The target is the sulfurtransferase complex subunit TusD from Pseudomonadota.

Target sequence: MRFAIQINSSPNQSNSGYSAYRFINAAIAQGHEVFRVFFYHEGIYHAFKHNTPPDDELQLTACWSKLAISHRIDLLVCISAAQRRGLLYADEAERQGKQGNDLADGFRIGGLGQWLEALIEADRVIVFG

Starting minibinder sequence: NDPALPKTFYIHDEKYLSDELIDLIIEFLEAAEAGDIPKARRVLAKVLRIAREDYGPGSIRFQ

Co-folded model of the target and the binder:
């Protein structure tokens, strides 16, 4: 099966993103494909590169980055959710005359159209959170 | 009519899922994809029972 995943809750408020991460690893290990993950609403904070939990805690953002690179998973962060919540990506920083990029490695900005493409392409869609 | 139109599944859980529950969800989805309705129903019953007992009602929903 080919899966597309949506994540709506912040890693700081809910374990649903961690459950999604574990689901994706299990699905891949069982011979399935996960090709896109859409971070929507507060779920966009999974992509926040300034997430630096204590060393004895799960480094979930780094786990997502590694997973995406290893399995070529498209980690899509909702552009409008990012704008509303102050997650500053490189293009928006430049437009506002600012420097920086809050987006962790392996994540990219995208919109509802790219998520709709995934909804059409996928065999199953799983929404966490 | 499972899974013709509703290919979207909602997992609304503030607790992290156990490995057992994750594997059962995938087994259910495999059975549903294969059109094995008797197996899909049996596995779904296990998923919903575990979800209700360990995570509370409404924690996992299939549409």
């Amino acid at each position: 099966m080919r899966f597309a995943i949506q994540i709506n809750s912040s890693p700081n408020q809910s374990n649903s993103g961690y459950s999604a991460y574990r689901f994706i690893n299990a699905a891949i290990a069982q011979g399935h494909e996960v090709f896109r993950v859409f971070f929507y609403h507060e779920g966009i904070y999974h992509a926040f590169k300034h997430n630096t939990p204590p060393d004895d805690e799960l480094q979930l953002t780094a786990c997502w980055s590694k997973l995406a690179i290893s399995h070529r998973i498209d980690l899509l962060v909702c552009i409008s959710a990012a704008q509303r919540r102050g997650l500053l990506y490189a293009d928006e920083a430049e437009r506002q005359g600012k420097q920086g990029n809050d987006l962790a490695d392996g994540f990219r900005i995208g919109g509802l159209g790219q998520w709709l493409e995934a909804l059409i392409e996928a065999d199953r869609v799983i929404v966490f959170g | 009519n499972d899974p013709a139109l509703p290919k979207t599944f909602y997992i609304h859980d503030e607790k992290y899922l156990s490995d057992e529950l994750i594997d059962l969800i995938i087994e259910f989805l495999e059975a549903a994809e294969a059109g094995d309705i008797p197996k899909a129903r049996r596995v779904l019953a296990k998923v919903l029972r575990i979800a209700r007992e360990d995570y509370g009602p409404g924690s996992i929903r299939f549409q």

All structures and effects on binding described here are computed by a model, not measured.

The first mutant, F9V, is predicted to be strongly beneficial relative to the starting design. Position 9 lies in the binder's strand, which pairs with a target strand through backbone hydrogen bonds to Val125 and Val127. Phenylalanine rests against the target's Arg124 and Ile126, whereas valine keeps the pairing and the Ile126 contact but no longer reaches Arg124. Elsewhere, binder Pro6 gains a backbone hydrogen bond to Arg124, while binder Lys7 and Glu14 lose theirs to target Ile120 and Asn15, respectively. Valine is compact and favors strands, so it may let the paired backbones fit together better. This mutant becomes the current lead.

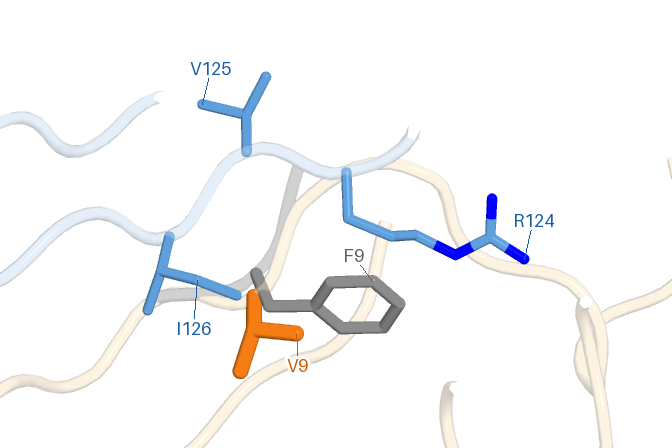
F9V beside target Arg124, Val125 and Ile126, with the old side chain in gray, the new one in orange and target residues in blue. Each close-up shows one of several predicted models, with close polar atoms joined by dashes; the description keeps to bonds found in a majority of the models.

Adding Y16P to the current lead is also predicted to be beneficial. In this binder loop, tyrosine touches the target's Asn15 and Arg22, and proline lies against Asn15 and Tyr18 instead. Proline both removes a bulky aromatic group and restricts the backbone. Either could help the loop settle against the target helix, and this comparison alone cannot separate them. The current lead is now F9V/Y16P.

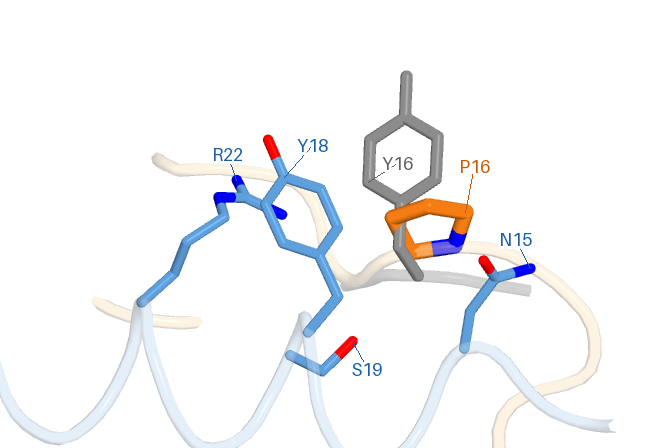
Y16P with target Asn15, Tyr18, Ser19 and Arg22.

For D23S, in the binder's helix, the prediction is neutral. Aspartate forms a hydrogen bond with the target's Gln30, while the shorter serine finds no lasting partner. Nearby, binder Ile25 comes into contact with target Phe23. The hydrogen bond may be worth little, as is common where water competes for polar groups, or the new contact may offset its loss. Asp23 stays.

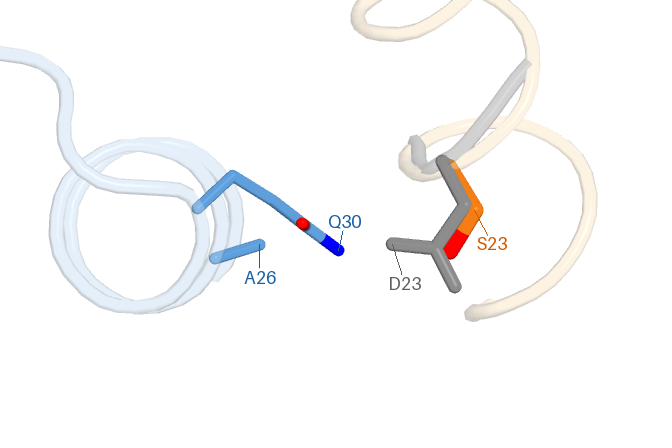
D23S with target Ala26 and Gln30.

Farther along the helix, A32F is predicted to be strongly deleterious. Alanine only grazes the target's Arg124, and phenylalanine does no more, so the contacts do not explain the drop. One possibility is that the large ring has too little room and disturbs the binder's own fold or the placement of its helix. The mutation is dropped.

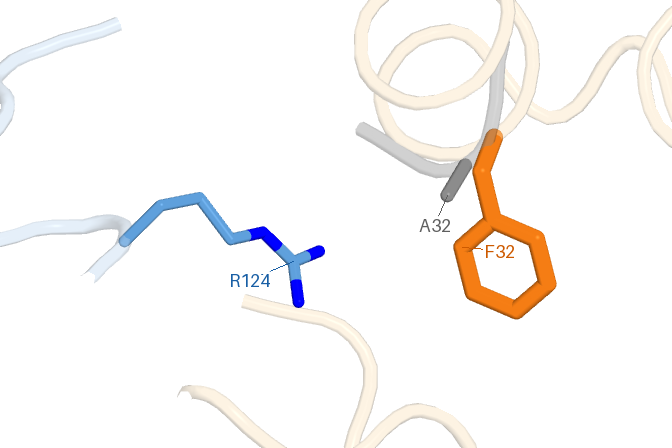
A32F next to target Arg124.

The D19W mutant is predicted to be neutral. Aspartate, in the binder's helix, forms a salt bridge with the target's Arg22, and tryptophan leans against that same arginine. Aromatic rings often interact well with arginine, so one kind of contact may be substituting for another. The much larger side chain brings no computed advantage, and the current lead keeps Asp19.

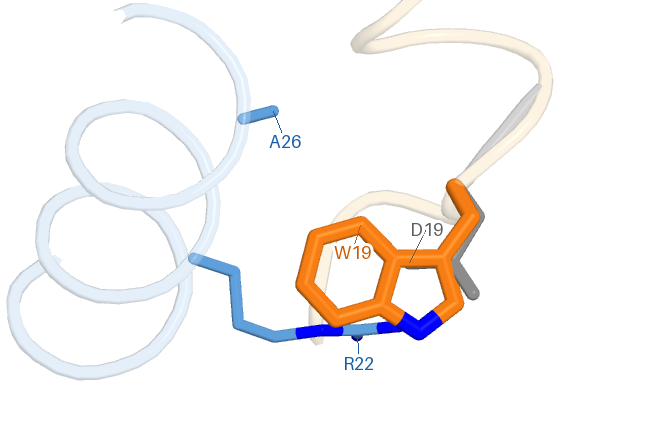
D19W with target Arg22 and Ala26.

G58D likewise has a neutral predicted effect. Neither glycine nor aspartate makes a persistent contact with the target from this binder loop. Adding a charge away from the interface would be expected to matter little as long as the fold tolerates it. The mutation is not carried forward.

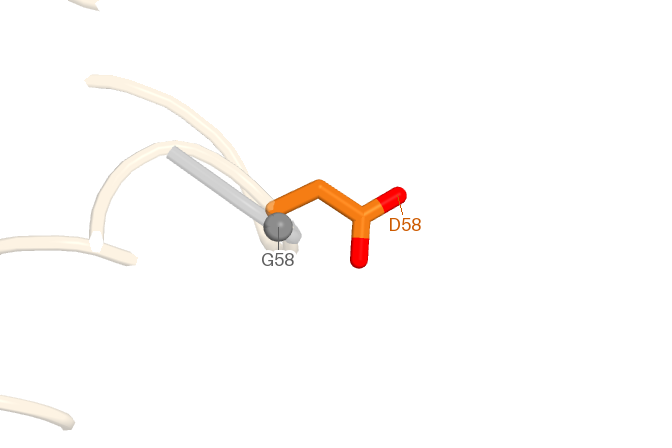
G58D, with no target residue near enough to be drawn.

Reversing a charge with E30R is predicted to be deleterious. From the binder's helix, glutamate touches the target's Met1 and His32 and forms a hydrogen bond with the histidine. Arginine remains against His32 but loses both that bond and the Met1 contact. A carboxylate accepts hydrogen bonds and an arginine side chain donates them, which suggests that this site prefers an acceptor. Glu30 is retained.

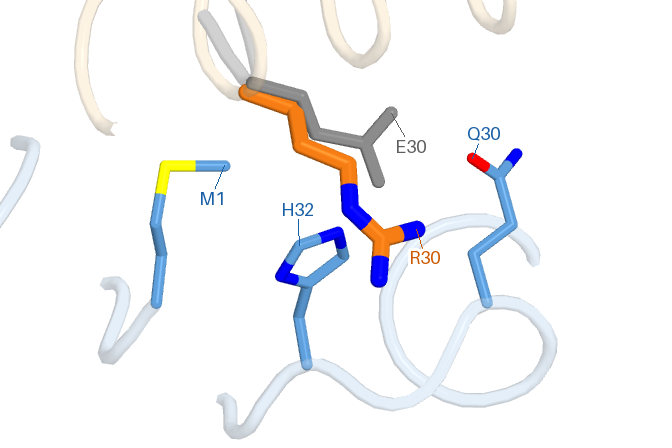
E30R with target Met1, Gln30 and His32.

The model also predicts I22M to be deleterious. Isoleucine in the binder's helix sits against the target's Arg22 and Phe23, and methionine reaches the same residues, so no lost partner accounts for the result. Methionine is longer and more flexible, and it may fill the space less snugly or give up more freedom on binding. The current lead is unchanged.

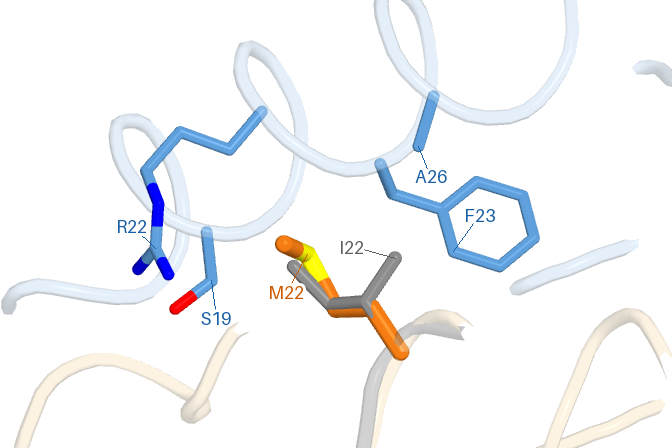
I22M among target Ser19, Arg22, Phe23 and Ala26.

P6A, in the loop just before the binder's strand, is predicted to be beneficial. The backbone of Pro6 forms a hydrogen bond with the target's Arg124, whereas alanine merely brushes that residue. Meanwhile, the neighboring binder residue Lys7 gains a contact with target Asp123. Removing the proline ring may free the entry to the strand to adopt a better position, outweighing the lost bond. The mutation is kept, making F9V/Y16P/P6A the current lead.

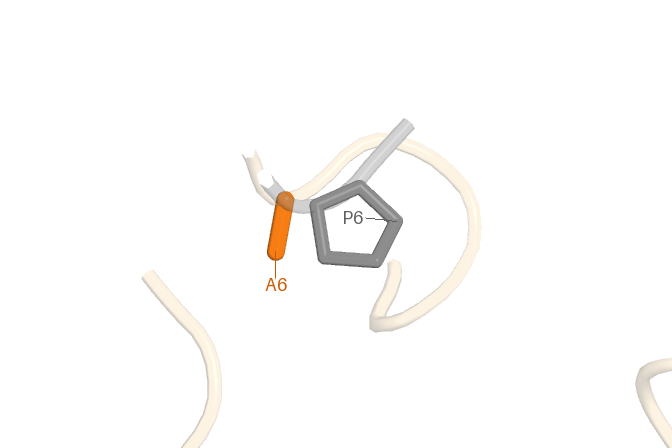
P6A, with no target residue close enough to appear.

Against this new lead, I22L is predicted to be deleterious. Leucine preserves the contacts with the target's Arg22 and Phe23, just as methionine does. Because leucine matches isoleucine in size and differs in where it branches, the two substitutions together suggest that shape matters here and that being hydrophobic is not enough. The binder keeps Ile22.

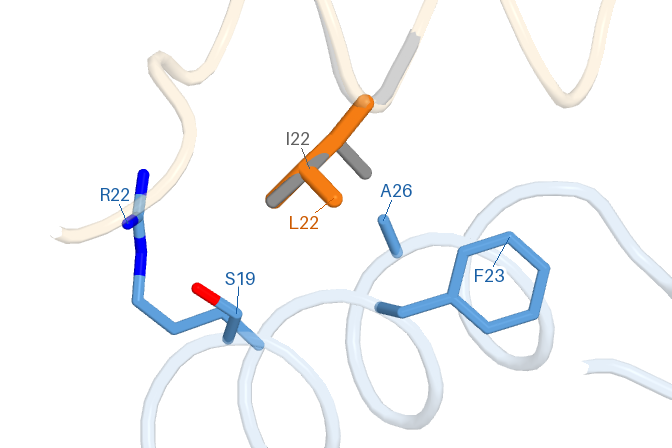
I22L among target Ser19, Arg22, Phe23 and Ala26.

The predicted effect of D13L is neutral. In the current lead, this loop aspartate forms hydrogen bonds with the target's Ser16 and Ser19. A leucine side chain cannot make them and establishes no stable contact in their place. These bonds therefore seem to add little overall, perhaps because they scarcely repay the cost of taking water away from a carboxylate. With nothing gained, Asp13 stays.

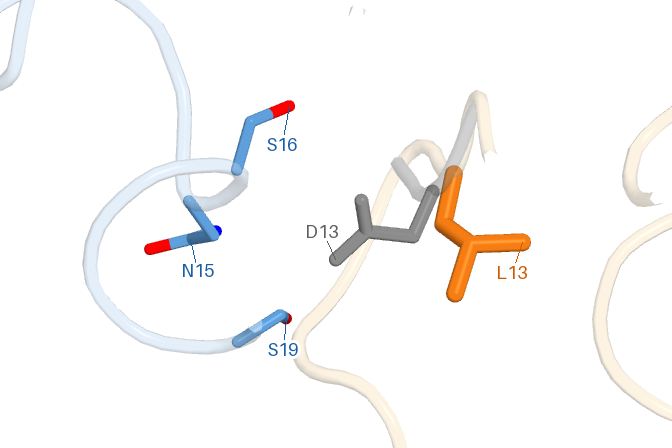
D13L with target Asn15, Ser16 and Ser19.

In the binder's strand, Y10H comes out neutral in the prediction. Tyrosine and histidine both lie against the target's Val127. The smaller ring appears to cover the valine adequately, which suggests that tyrosine's extra reach and hydroxyl group are dispensable. Tyr10 remains in the current lead.

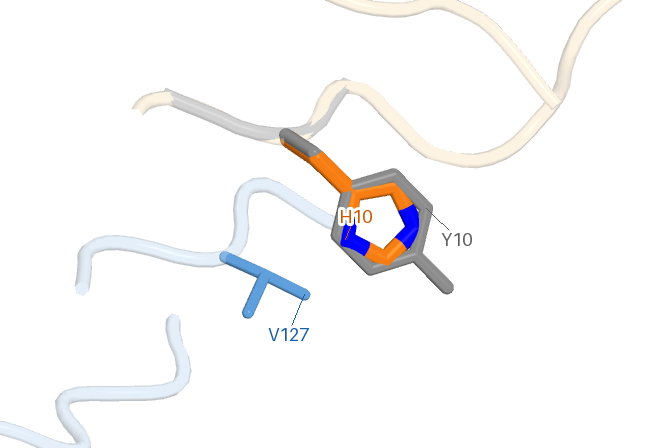
Y10H next to target Val127.

P16A is predicted to be neutral as well. Proline contacts the target's Asn15 and Tyr18, and alanine holds on to Tyr18 alone. This helps interpret Y16P: since alanine serves about as well without a ring to restrain the backbone, the earlier gain probably owes more to removing tyrosine than to stiffening the loop. The binder retains Pro16.

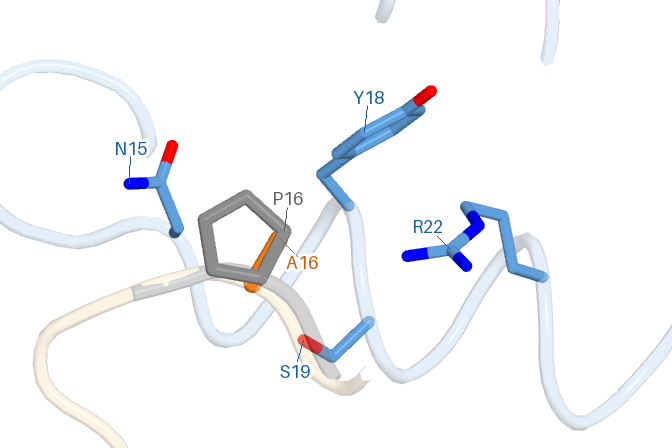
P16A with target Asn15, Tyr18, Ser19 and Arg22.

Lengthening the loop's acidic side chain with D13E gives another neutral prediction. Glutamate keeps the hydrogen bond to the target's Ser19 and loses the one to Ser16. Aspartate, glutamate and leucine all fare similarly despite their different contacts, so binder position 13 looks tolerant of changes in both length and charge. The current lead stands.

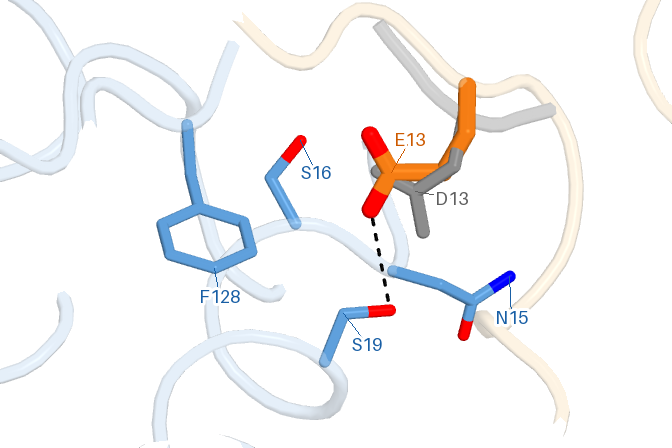
D13E with target Asn15, Ser16, Ser19 and Phe128.

The helix mutation I26Q is predicted to be deleterious. Isoleucine nestles among the target's Phe23, Ala26, Ala27 and Gln30. Glutamine still touches the phenylalanine and the alanines, and adds hydrogen bonds to the backbone of Phe23 and Ala27, but it loses Gln30. Binder Asp23 also loses its hydrogen bond to Gln30, while binder Ile25 gains contact with Phe23. The patch is largely nonpolar, and the new bonds probably fail to compensate for placing an amide there. Ile26 is kept.

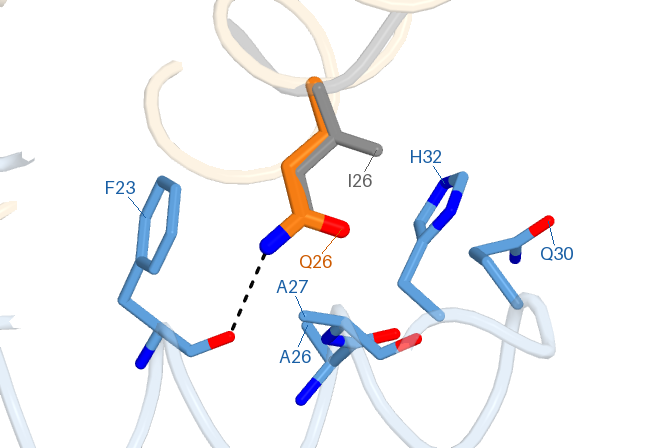
I26Q among target Phe23, Ala26, Ala27, Gln30 and His32.

For A32E, the prediction is deleterious. Where alanine hardly reaches the target's Arg124, glutamate forms a salt bridge with it, and the backbone of binder Ala6 gains a hydrogen bond to the same arginine. These favorable-looking contacts leave the outcome unexplained. Since phenylalanine and glutamate both do worse despite their very different chemistry, position 32 likely needs a small side chain. The mutation is not adopted.

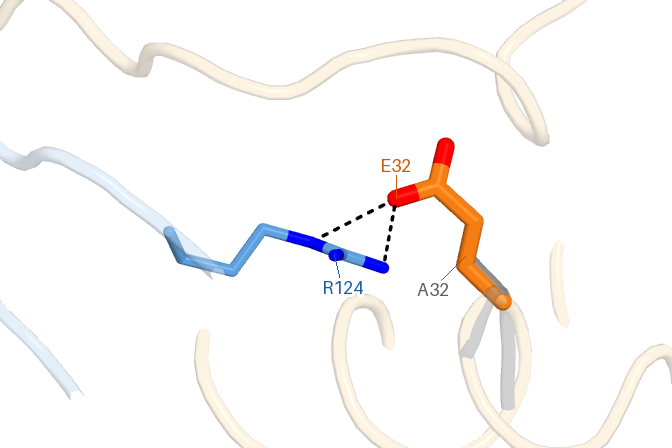
A32E next to target Arg124.

The best design overall is P6A/F9V/Y16P. Its mutations together are predicted to be strongly beneficial relative to the start, and its interface is modelled with confidence.

Final sequence: NDPALAKTVYIHDEKPLSDELIDLIIEFLEAAEAGDIPKARRVLAKVLRIAREDYGPGSIRFQ

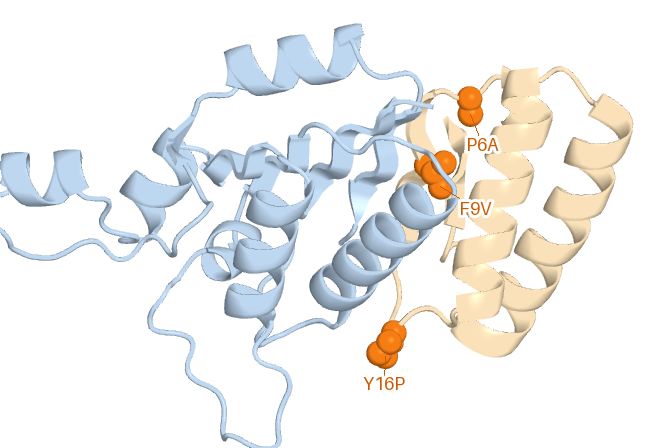
The whole final complex, with the target in pale blue, the binder in pale orange and the side chains that differ from the start as orange spheres.

Against TusD, the predictions favor a binder that combines strand pairing with a closely fitted helix. Binder residues 7 to 11 run along the target's Val125 to Gly129, with Lys7, Val9 and Ile11 supplying backbone hydrogen bonds. Compact valine is much preferred to phenylalanine at position 9, and either tyrosine or histidine serves at 10. In the flanking loops, alanine is favored over proline at 6, and a small residue, proline or alanine, suits 16.

On the binder's helix, the predictions favor isoleucine at 22 and 26, around the target's Phe23, along with a hydrogen bond acceptor such as glutamate at 30, facing target His32, and alanine at 32. Binder Leu29 and Glu33 also contact the target around Met1 and Arg124, though no mutant tests them. Positions 13, 19, 23 and 58 tolerate the substitutions tried without gaining from them. The changes predicted to weaken binding, and so best avoided, are methionine or leucine at 22, polar glutamine at 26, arginine at 30 and a larger side chain at 32, even one that forms a new salt bridge.